The starting design is an antibody Fv set against a largely helical patch of a GYD domain-containing protein from Chloroflexota.

Target: MARYLATIEGTTEAFRGFIQNPENRQTANQPLFNSLGFDIEHYWFGVGETNIYLVFTTADDDADTQALVMAVCASGIVHSMKVSRIMTAEEGVVAMKRAAAIVYSAPGNS

Starting design: VH: QVQLVQSGAEVKKPGASVKVSCKGSGYFFLLNAMHWVRQAPGQRLEWIGEIFVLKGTAKYNQKFKGRVTLTVDISASTAYMELSSLRSEDTAVYYCAREVFITGSYVDIWGQGTLVTVSS VL: DVVMTQSPLSLPVTPGEPASISCRSSQSLQYSDGVNKLNWYLQKPGQSPQLLIYGASRRFSGVPDRFSGSGSGTDFTLKISRVEAEDVGVYYCMQDYQLPFTFGQGTKVEIK

A model of the two together, with the target as the first chain:
């Protein structure tokens, strides 16, 4: 299961719509994300800025995630979108253990 | 101008199938859902199903018990509804209608309708 | 399935007079954020349905302000403050709270 952080800069039109039609944006967008095999874990508004921070998960491959990013950008509904693959602190422990094995196994280490 | 343009009227015999097309223009087709709704003469509107365009993910009204198939052709910006094993009760005007998700979720624009007549 | 019930089913009106249409659902249409998933459509003679109101009370772009929607939960009302000749047709409520989406029976508004 892959997890992504999307940093989205909303358009003026999007924010006008939010103000005119207040609703939970995670709930509103969840059917579209679920139809793609994605699940929204968090939907956050950046305080004092126009960015929206969206955390979502998927069992699908990188091509499906890239297709979503390309489709959203092509639609004109956002000013910009950046997506980073992220891991939990628990998943980070696995990476730390593997890094330790690399460091202690490096040539010249005796 | 946002438009949904449907294929022309059809006359079918019981047991046949019909495939109705719905071409979208004037908007970005991929980030929407397309709904299909019918109206038999003198009857209320009846929801048939929905399809999310990007992955072709569909859900159906159980009333149709697998007789309906919804598909999309992204390259042609066209959604399709196929209804099989036609009965006289399936005589109706069939509509496509899009659902938007930008600032809310609601069905806003409808196609002009396609009359399907099933006669013995 | 959510059952949608409209009243009246026929509404003859005099031009310039107000009109009111009721829609009742068999269960609440309100999400936890307070939004009611109830839409109103007008189907003019020989035409496809047109969206008038979404979210129970929000006018769709281009809809005259003589149309207003109200209500929450299970009871909803569409009002036309001054009916015009172009307002004739069949009015439907529809719930988009859950699948399958369901419609009321329709209210035929006509000039008497």
């Amino acid at each position: 299961m892959a997890r992504y952080l999307a940093t989205i800069e909303g358009t003026t039109e999007a924010f006008r719509g939010f103000i005119q039609n207040p609703e939970n944006r995670q709930t509103a967008n969840q059917p579209l994300f679920n139809s793609l095999g994605f699940d929204i874990e968090h939907y956050w508004f950046g305080v004092g800025e126009t960015n929206i921070y969206l955390v979502f998960t998927t069992a699908d491959d990188d091509a499906d995630t890239q297709a979503l990013v390309m489709a959203v950008c092509a639609s004109g509904i956002v000013h910009s979108m950046k997506v980073s693959r992220i891991m939990t602190a628990e998943e980070g422990v696995v990476a730390m253990k593997r890094a330790a094995a690399i460091v202690y196994s490096a040539p010249g280490n005796s | 101008q946002v438009q949904l343009v449907q294929s022309g009227a059809e006359v079918k015999k019981p047991g046949a199938s019909v495939k109705v097309s719905c071409k979208g223009s004037g908007y970005f087709f991929l980030l929407n859902a397309m709904h299909w709704v019918r109206q038999a003469p003198g009857q209320r509107l009846e929801w048939i199903g929905e399809i999310f365009v990007l992955k072709g993910t569909a859900k159906y009204n159980q009333k149709f018990k697998g007789r309906v198939t919804l598909t999309v052709d992204i390259s042609a910006s066209t959604a399709y509804m196929e209804l099989s094993s036609l009965r006289s009760e399936d005589t109706a005007v069939y509509y496509c209608a899009r659902e938007v998700f930008i600032t809310g979720s609601y069905v806003d624009i409808w196609g002009q309708g396609t009359l399907v007549t099933v006669s013995s | 399935d959510v059952v949608m019930t409209q009243s009246p089913l026929s509404l003859p009106v005099t031009p310039g007079e107000p009109a009111s249409i009721s829609c009742r659902s068999s269960q609440s249409l309100q999400y936890s954020d307070g939004v009611n998933k109830l839409n109103w459509y007008l189907q003019k003679p020989g035409q496809s349905p047109q969206l008038l109101i979404y979210g129970a009370s929000r006018r769709f772009s281009g809809v005259p302000d003589r149309f207003s929607g109200s209500g929450s939960g299970t009871d909803f009302t569409l009002k036309i403050s001054r009916v015009e000749a172009e307002d004739v047709g069949v009015y439907y409520c529809m719930q988009d709270y859950q699948l399958p989406f369901t419609f009321g029976q329709g209210t035929k508004v006509e000039i008497k």

All structures and binding effects here are computed, not measured, and may be mistaken. Binder residues are marked HC (heavy chain) or LC (light chain), and unmarked residues belong to the target. Numbering runs sequentially along each chain rather than following an antibody scheme.

In CDR-H1, HC Phe28 rests on the target's Ala74 and Ser75, and HC Leu31 on Ala71 and Val72. CDR-H2 covers the helix bearing Pro31, Leu32, Ser35 and Leu36, while CDR-H3 reaches Ile77 and hydrogen-bonds to Arg25 through its backbone. The light chain lies along Thr27 and the loop from Asn21 to Asn24.

## Candidate 1

LC Val35Leu/Arg58His changes a valine that touches Glu23 and an arginine that lies against Asn21 and Pro22, hydrogen-bonding to the proline's backbone. The change seems to do little to predicted binding, so the starting design remains the running best. The leucine meets Thr27 instead and the histidine only grazes Pro22. A new backbone hydrogen bond from HC Gly104 to Arg25 may help offset the loss.

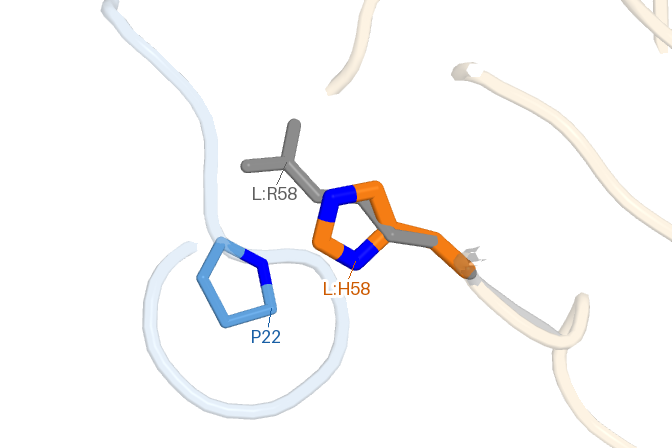
LC Arg58His near target Pro22, with the old binder laid onto the new pose, the old side chain gray, the new one orange and the target blue. Here and below, any dashes link polar atoms that lie close in one sampled model; the text counts only contacts that most of the models share.

## Candidate 2

HC Lys55Ser/Ile102Leu comes with LC Tyr31Gln. The lysine contacts Leu36 and forms salt bridges with Asp60 and Asp64, the isoleucine meets Arg25 and Ile77, and the tyrosine rests on Thr27. When these mutations are introduced, predicted binding improves, and all three are carried forward.

HC Ser55 gives up the salt bridges but hydrogen-bonds to both the backbone and side chain of Ser35. The leucine keeps the isoleucine's contacts, and the glutamine hardly reaches Thr27. A short polar residue may suit the end of this helix, though the credit cannot be divided.

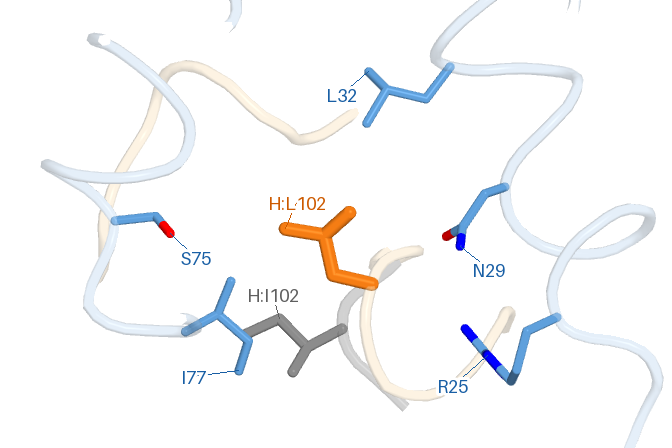
HC Ile102Leu among target Arg25, Asn29, Leu32, Ser75 and Ile77.

## Candidate 3

LC Tyr54Ser replaces a framework ring that leans on Asn21. The variant is a keeper, predicted to bind better. The serine only brushes Asn21, but HC Leu102 gains Leu32, HC Thr103 gains Phe18, and the HC Gly104 backbone bonds to Arg25. Removing the ring probably lets CDR-H3 settle closer, so a mutation's benefit can lie away from its own side chain.

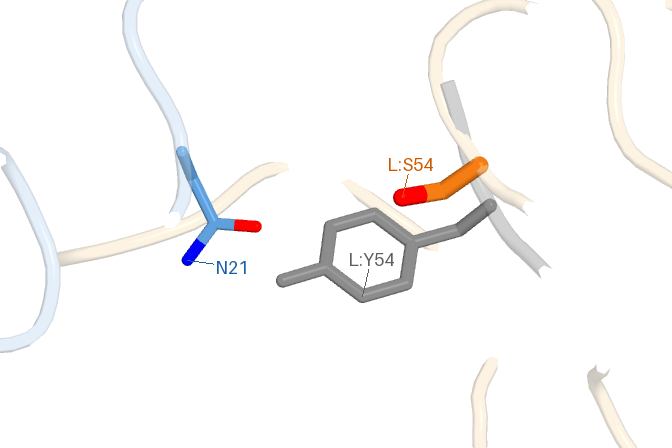
LC Tyr54Ser beside target Asn21.

## Candidate 4

HC Phe28Tyr/Phe52Lys is combined with LC Lys37Arg. HC Phe28 touches Ala74 and Ser75, HC Phe52 covers Pro31, Leu32 and Ser35, and LC Lys37 forms a salt bridge with Glu23. The change seems to hurt predicted binding badly. No reliable pose emerges, so contacts cannot explain it, although placing a charge against proline and leucine is a plausible cost.

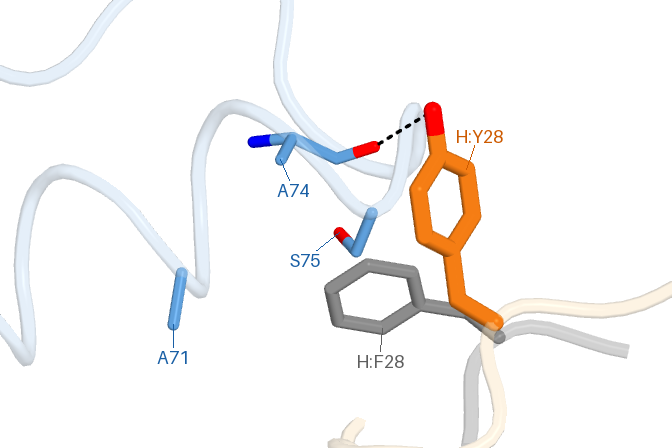
HC Phe28Tyr with target Ala71, Ala74 and Ser75.

## Candidate 5

HC Phe52Ile/Thr57Val replaces the ring over Pro31, Leu32 and Ser35, and a threonine hydrogen-bonded to the Ser35 backbone. With this pair in the running best, modelled binding weakens. The isoleucine misses Pro31, the valine has no hydroxyl to offer, and HC Ser55 loses its own bond to the Ser35 backbone. Either mutation could be responsible.

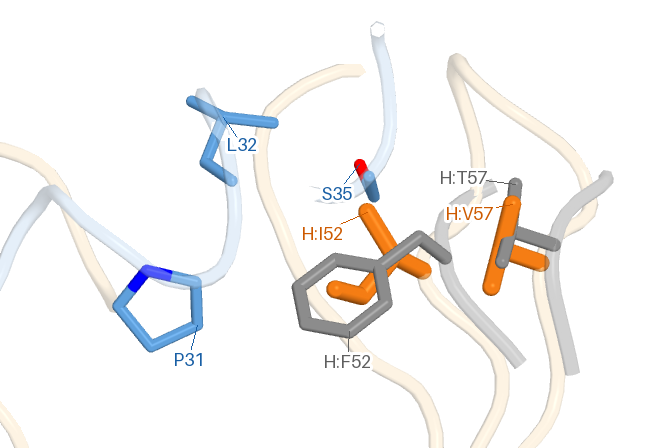
HC Phe52Ile/Thr57Val against target Pro31, Leu32 and Ser35.

## Candidate 6

HC Phe52Glu/Ser55Phe/Tyr106Val alters the same ring, the serine bonded to Ser35, and a tyrosine just within reach of Asn21. This variant is dropped, as it is expected to bind far worse. Its placement is uncertain, but a carboxylate facing nonpolar residues and a bulky ring replacing a bonded hydroxyl could both be costly.

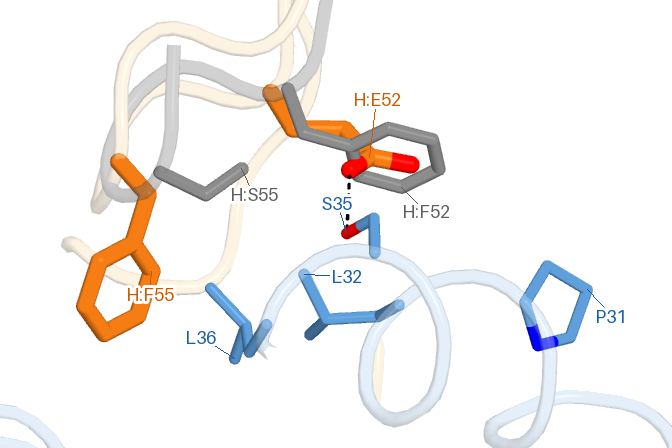
HC Phe52Glu/Ser55Phe with target Pro31, Leu32, Ser35 and Leu36.

## Candidate 7

HC Phe52Ile alone removes the ring spanning Pro31, Leu32 and Ser35. In the prediction, the change seems to hurt. Isoleucine retains only Ser35, HC Ser55 and HC Thr57 lose their bonds to its backbone, and HC Phe101 leaves Pro31. Hydrophobicity is apparently not enough: the broad, flat ring likely positions its neighbours too.

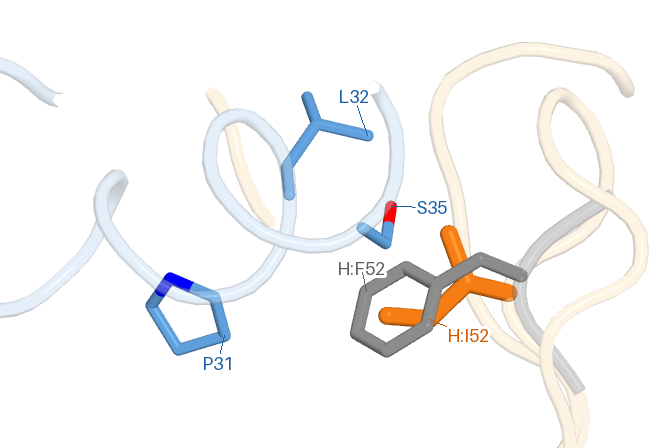
HC Phe52Ile facing target Pro31, Leu32 and Ser35.

## Candidate 8

HC Thr57Val is paired with LC Arg58Tyr. The threonine bonds to the Ser35 backbone, while the arginine touches Asn21 and bonds to the Pro22 backbone. When both are introduced, computed binding improves, giving a new running best.

The valine still touches Ser35, without the bond. The tyrosine preserves the arginine's interactions and adds packing against Pro22, and LC Ser54 now hydrogen-bonds to Asn21. Aromatic rings pair well with proline, which may explain the gain, though neither mutation is isolated.

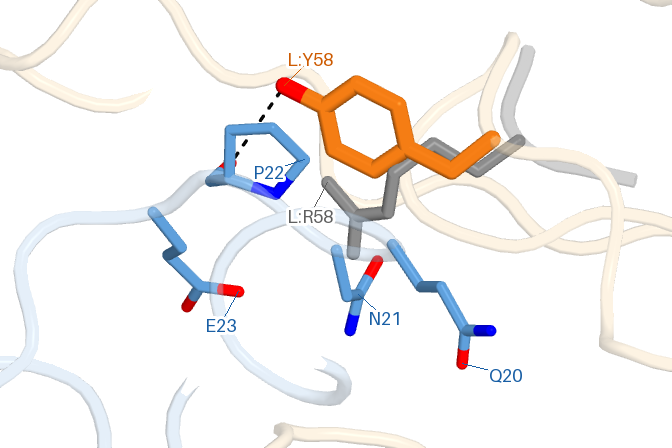
LC Arg58Tyr along target Gln20, Asn21, Pro22 and Glu23.

## Candidate 9

HC Leu102Tyr/Gly104Glu changes two residues whose backbones bond to Arg25, the leucine also lying against Leu32 and Ile77. The variant is dropped, with far weaker predicted binding. There is no trustworthy pose to inspect, but both replacements are larger and may crowd CDR-H3 away from Arg25.

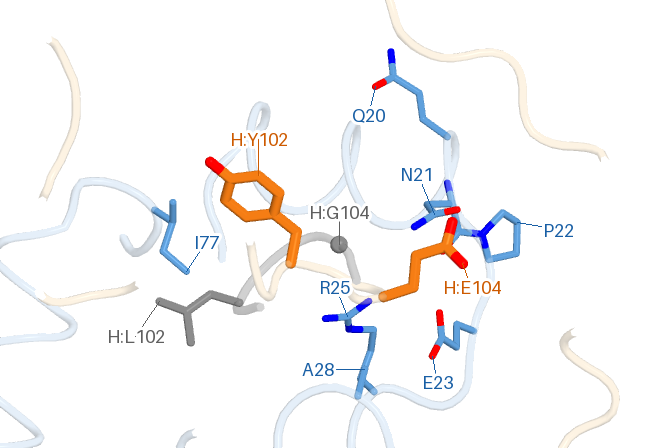
HC Leu102Tyr/Gly104Glu laid onto the earlier design's pose, near target Gln20 to Glu23, Arg25, Ala28 and Ile77.

## Candidate 10

HC Phe52Ile with LC Tyr58Met exchanges two rings, one over Pro31, Leu32 and Ser35, the other over Asn21 and Pro22. The change seems to hurt modelled binding greatly. Isoleucine again misses Pro31. Methionine touches Gln20 and Pro22 without the backbone bond, and LC Ser54 lets go of Asn21. The drop exceeds that for HC Phe52Ile alone on an earlier design, suggesting that the tyrosine contributes too.

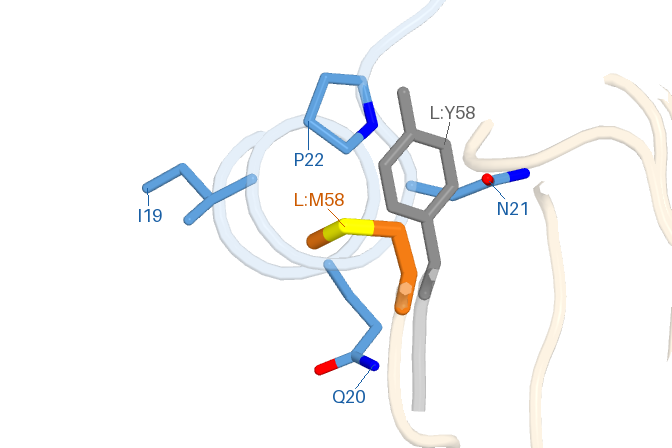
LC Tyr58Met near target Ile19, Gln20, Asn21 and Pro22.

## Candidate 11

HC Phe28Ile/Leu31Lys replaces a ring now on Ala71, Ala74 and Ser75, and a leucine on Leu32, Ala71 and Val72. When the pair enters the running best, predicted binding is weakened. The isoleucine loses Ala71 and the lysine touches only Ser75. Leaving this nonpolar patch less well covered is the likely cost.

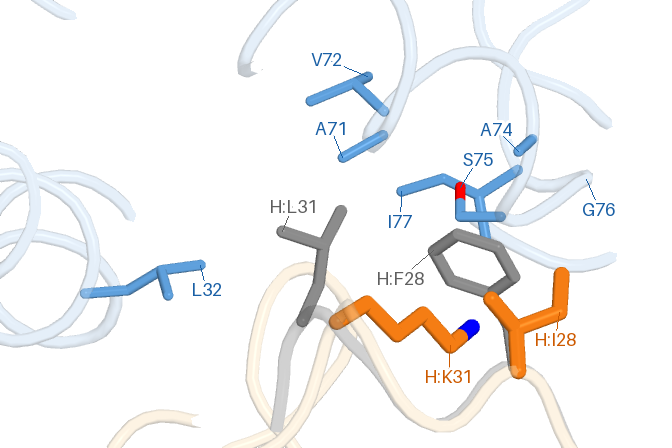
HC Phe28Ile/Leu31Lys with target Leu32, Ala71, Val72 and Ala74 to Ile77.

## Candidate 12

HC Phe28His/Ser55Val/Phe101Leu alters that CDR-H1 ring, the serine bonded to Ser35, and a phenylalanine that covers Pro31 and Leu32 while its backbone holds Arg25. This variant is set aside, computed to bind much worse. Histidine keeps only Ser75, valine stays in contact without hydrogen bonds, and leucine keeps only Leu32. Losses across all three heavy-chain loops probably add up.

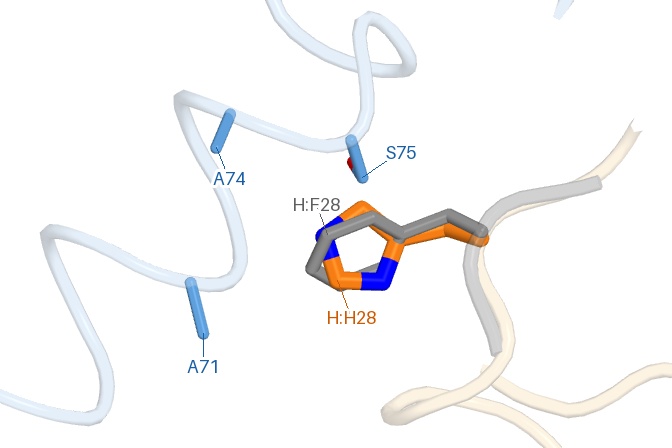
HC Phe28His beside target Ala71, Ala74 and Ser75.

## Candidate 13

HC Ser55Glu replaces only the serine that bonds to Ser35 and touches Leu36. The change seems to reduce predicted affinity. Glutamate reaches Leu36 alone, and HC Val57 comes off Ser35. The longer side chain probably cannot reproduce serine's close bonding, and its charge may be unwelcome near Asp60 and Asp64.

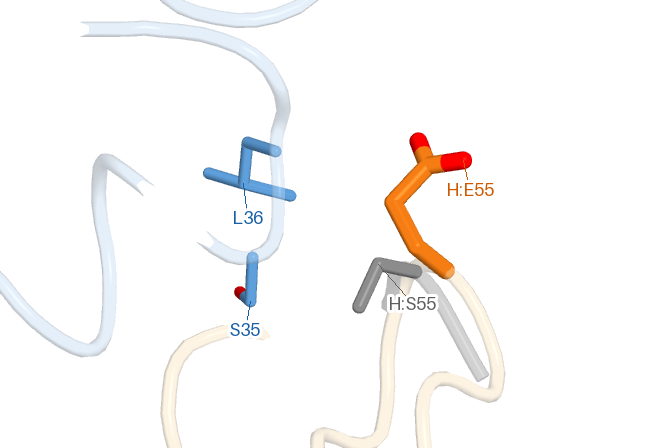
HC Ser55Glu next to target Ser35 and Leu36.

## Candidate 14

HC Phe52Val with LC Gln31Arg changes the ring on Pro31, Leu32 and Ser35, and a glutamine that skims Glu23 and Thr27. Once they are introduced, expected binding falls sharply. The arginine gains a salt bridge to Glu23 and rests on Thr27, but the valine reaches only Ser35, and HC Ser55 loses its backbone bond there. The new charge pair apparently cannot repay the lost packing.

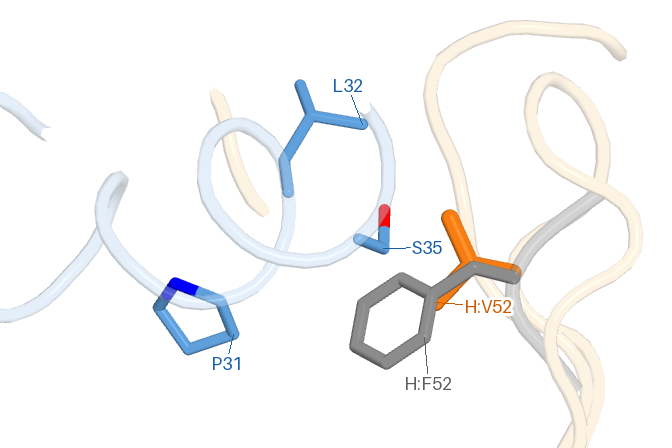
HC Phe52Val opposite target Pro31, Leu32 and Ser35.

## Candidate 15

HC Leu102Phe/Thr103Gly comes with LC Tyr58Arg. The leucine meets Arg25, Leu32 and Ile77, the threonine Ala14 and Ile77, and the tyrosine Asn21 and Pro22. The variant is dropped, predicted to bind far worse. Phenylalanine adds Asn29, but both it and HC Gly104 lack the backbone bonds to Arg25. The new glycine makes only glancing contacts, and the arginine bonds to the Gln20 backbone instead. A displaced CDR-H3 is one plausible cause.

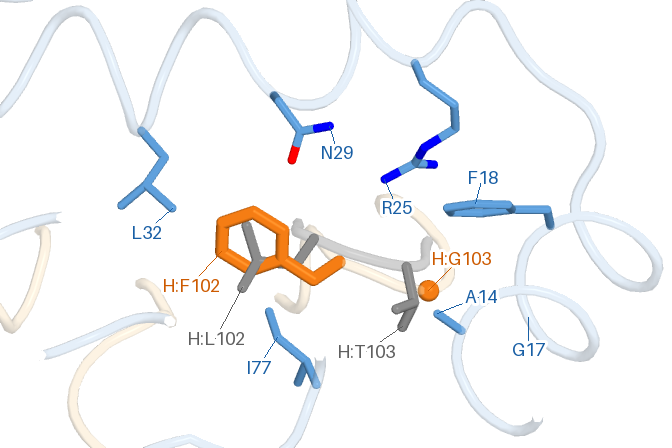
HC Leu102Phe/Thr103Gly among target Ala14, Gly17, Phe18, Arg25, Asn29, Leu32 and Ile77.

## The resulting design

The overall best is candidate 8, which carries HC Lys55Ser/Thr57Val/Ile102Leu and LC Tyr31Gln/Tyr54Ser/Arg58Tyr. Its interface is modelled with confidence, and it is predicted to bind far better than the start.

Final design: VH: QVQLVQSGAEVKKPGASVKVSCKGSGYFFLLNAMHWVRQAPGQRLEWIGEIFVLSGVAKYNQKFKGRVTLTVDISASTAYMELSSLRSEDTAVYYCAREVFLTGSYVDIWGQGTLVTVSS VL: DVVMTQSPLSLPVTPGEPASISCRSSQSLQQSDGVNKLNWYLQKPGQSPQLLISGASYRFSGVPDRFSGSGSGTDFTLKISRVEAEDVGVYYCMQDYQLPFTFGQGTKVEIK

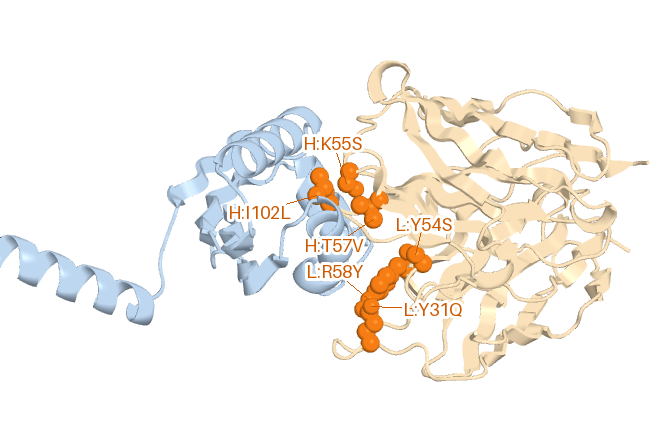
The final complex, with the target pale blue, the binder pale orange and the side chains that differ from the start as orange spheres.

The predictions favor nonpolar cover for the target's helices. The clearest case is the ring of HC Phe52 over Pro31 and Leu32, since every candidate replacing it fares worse. Combined mutations also support keeping HC Phe101 there, and HC Phe28 and HC Leu31 around Ala71. At Ser35, the preference is for a small hydrogen-bonding residue, HC Ser55.

CDR-H3 appears best with its backbone against Arg25, a moderate-sized hydrophobic residue at HC 102 and glycine at HC 104. On the light chain, the predictions favor a small serine at LC 54 and, less certainly, a tyrosine at LC 58 that both covers and bonds to Pro22. They argue against charges on the nonpolar patches, extra bulk at HC 55 or the tip of CDR-H3, and trading ring packing for a peripheral salt bridge.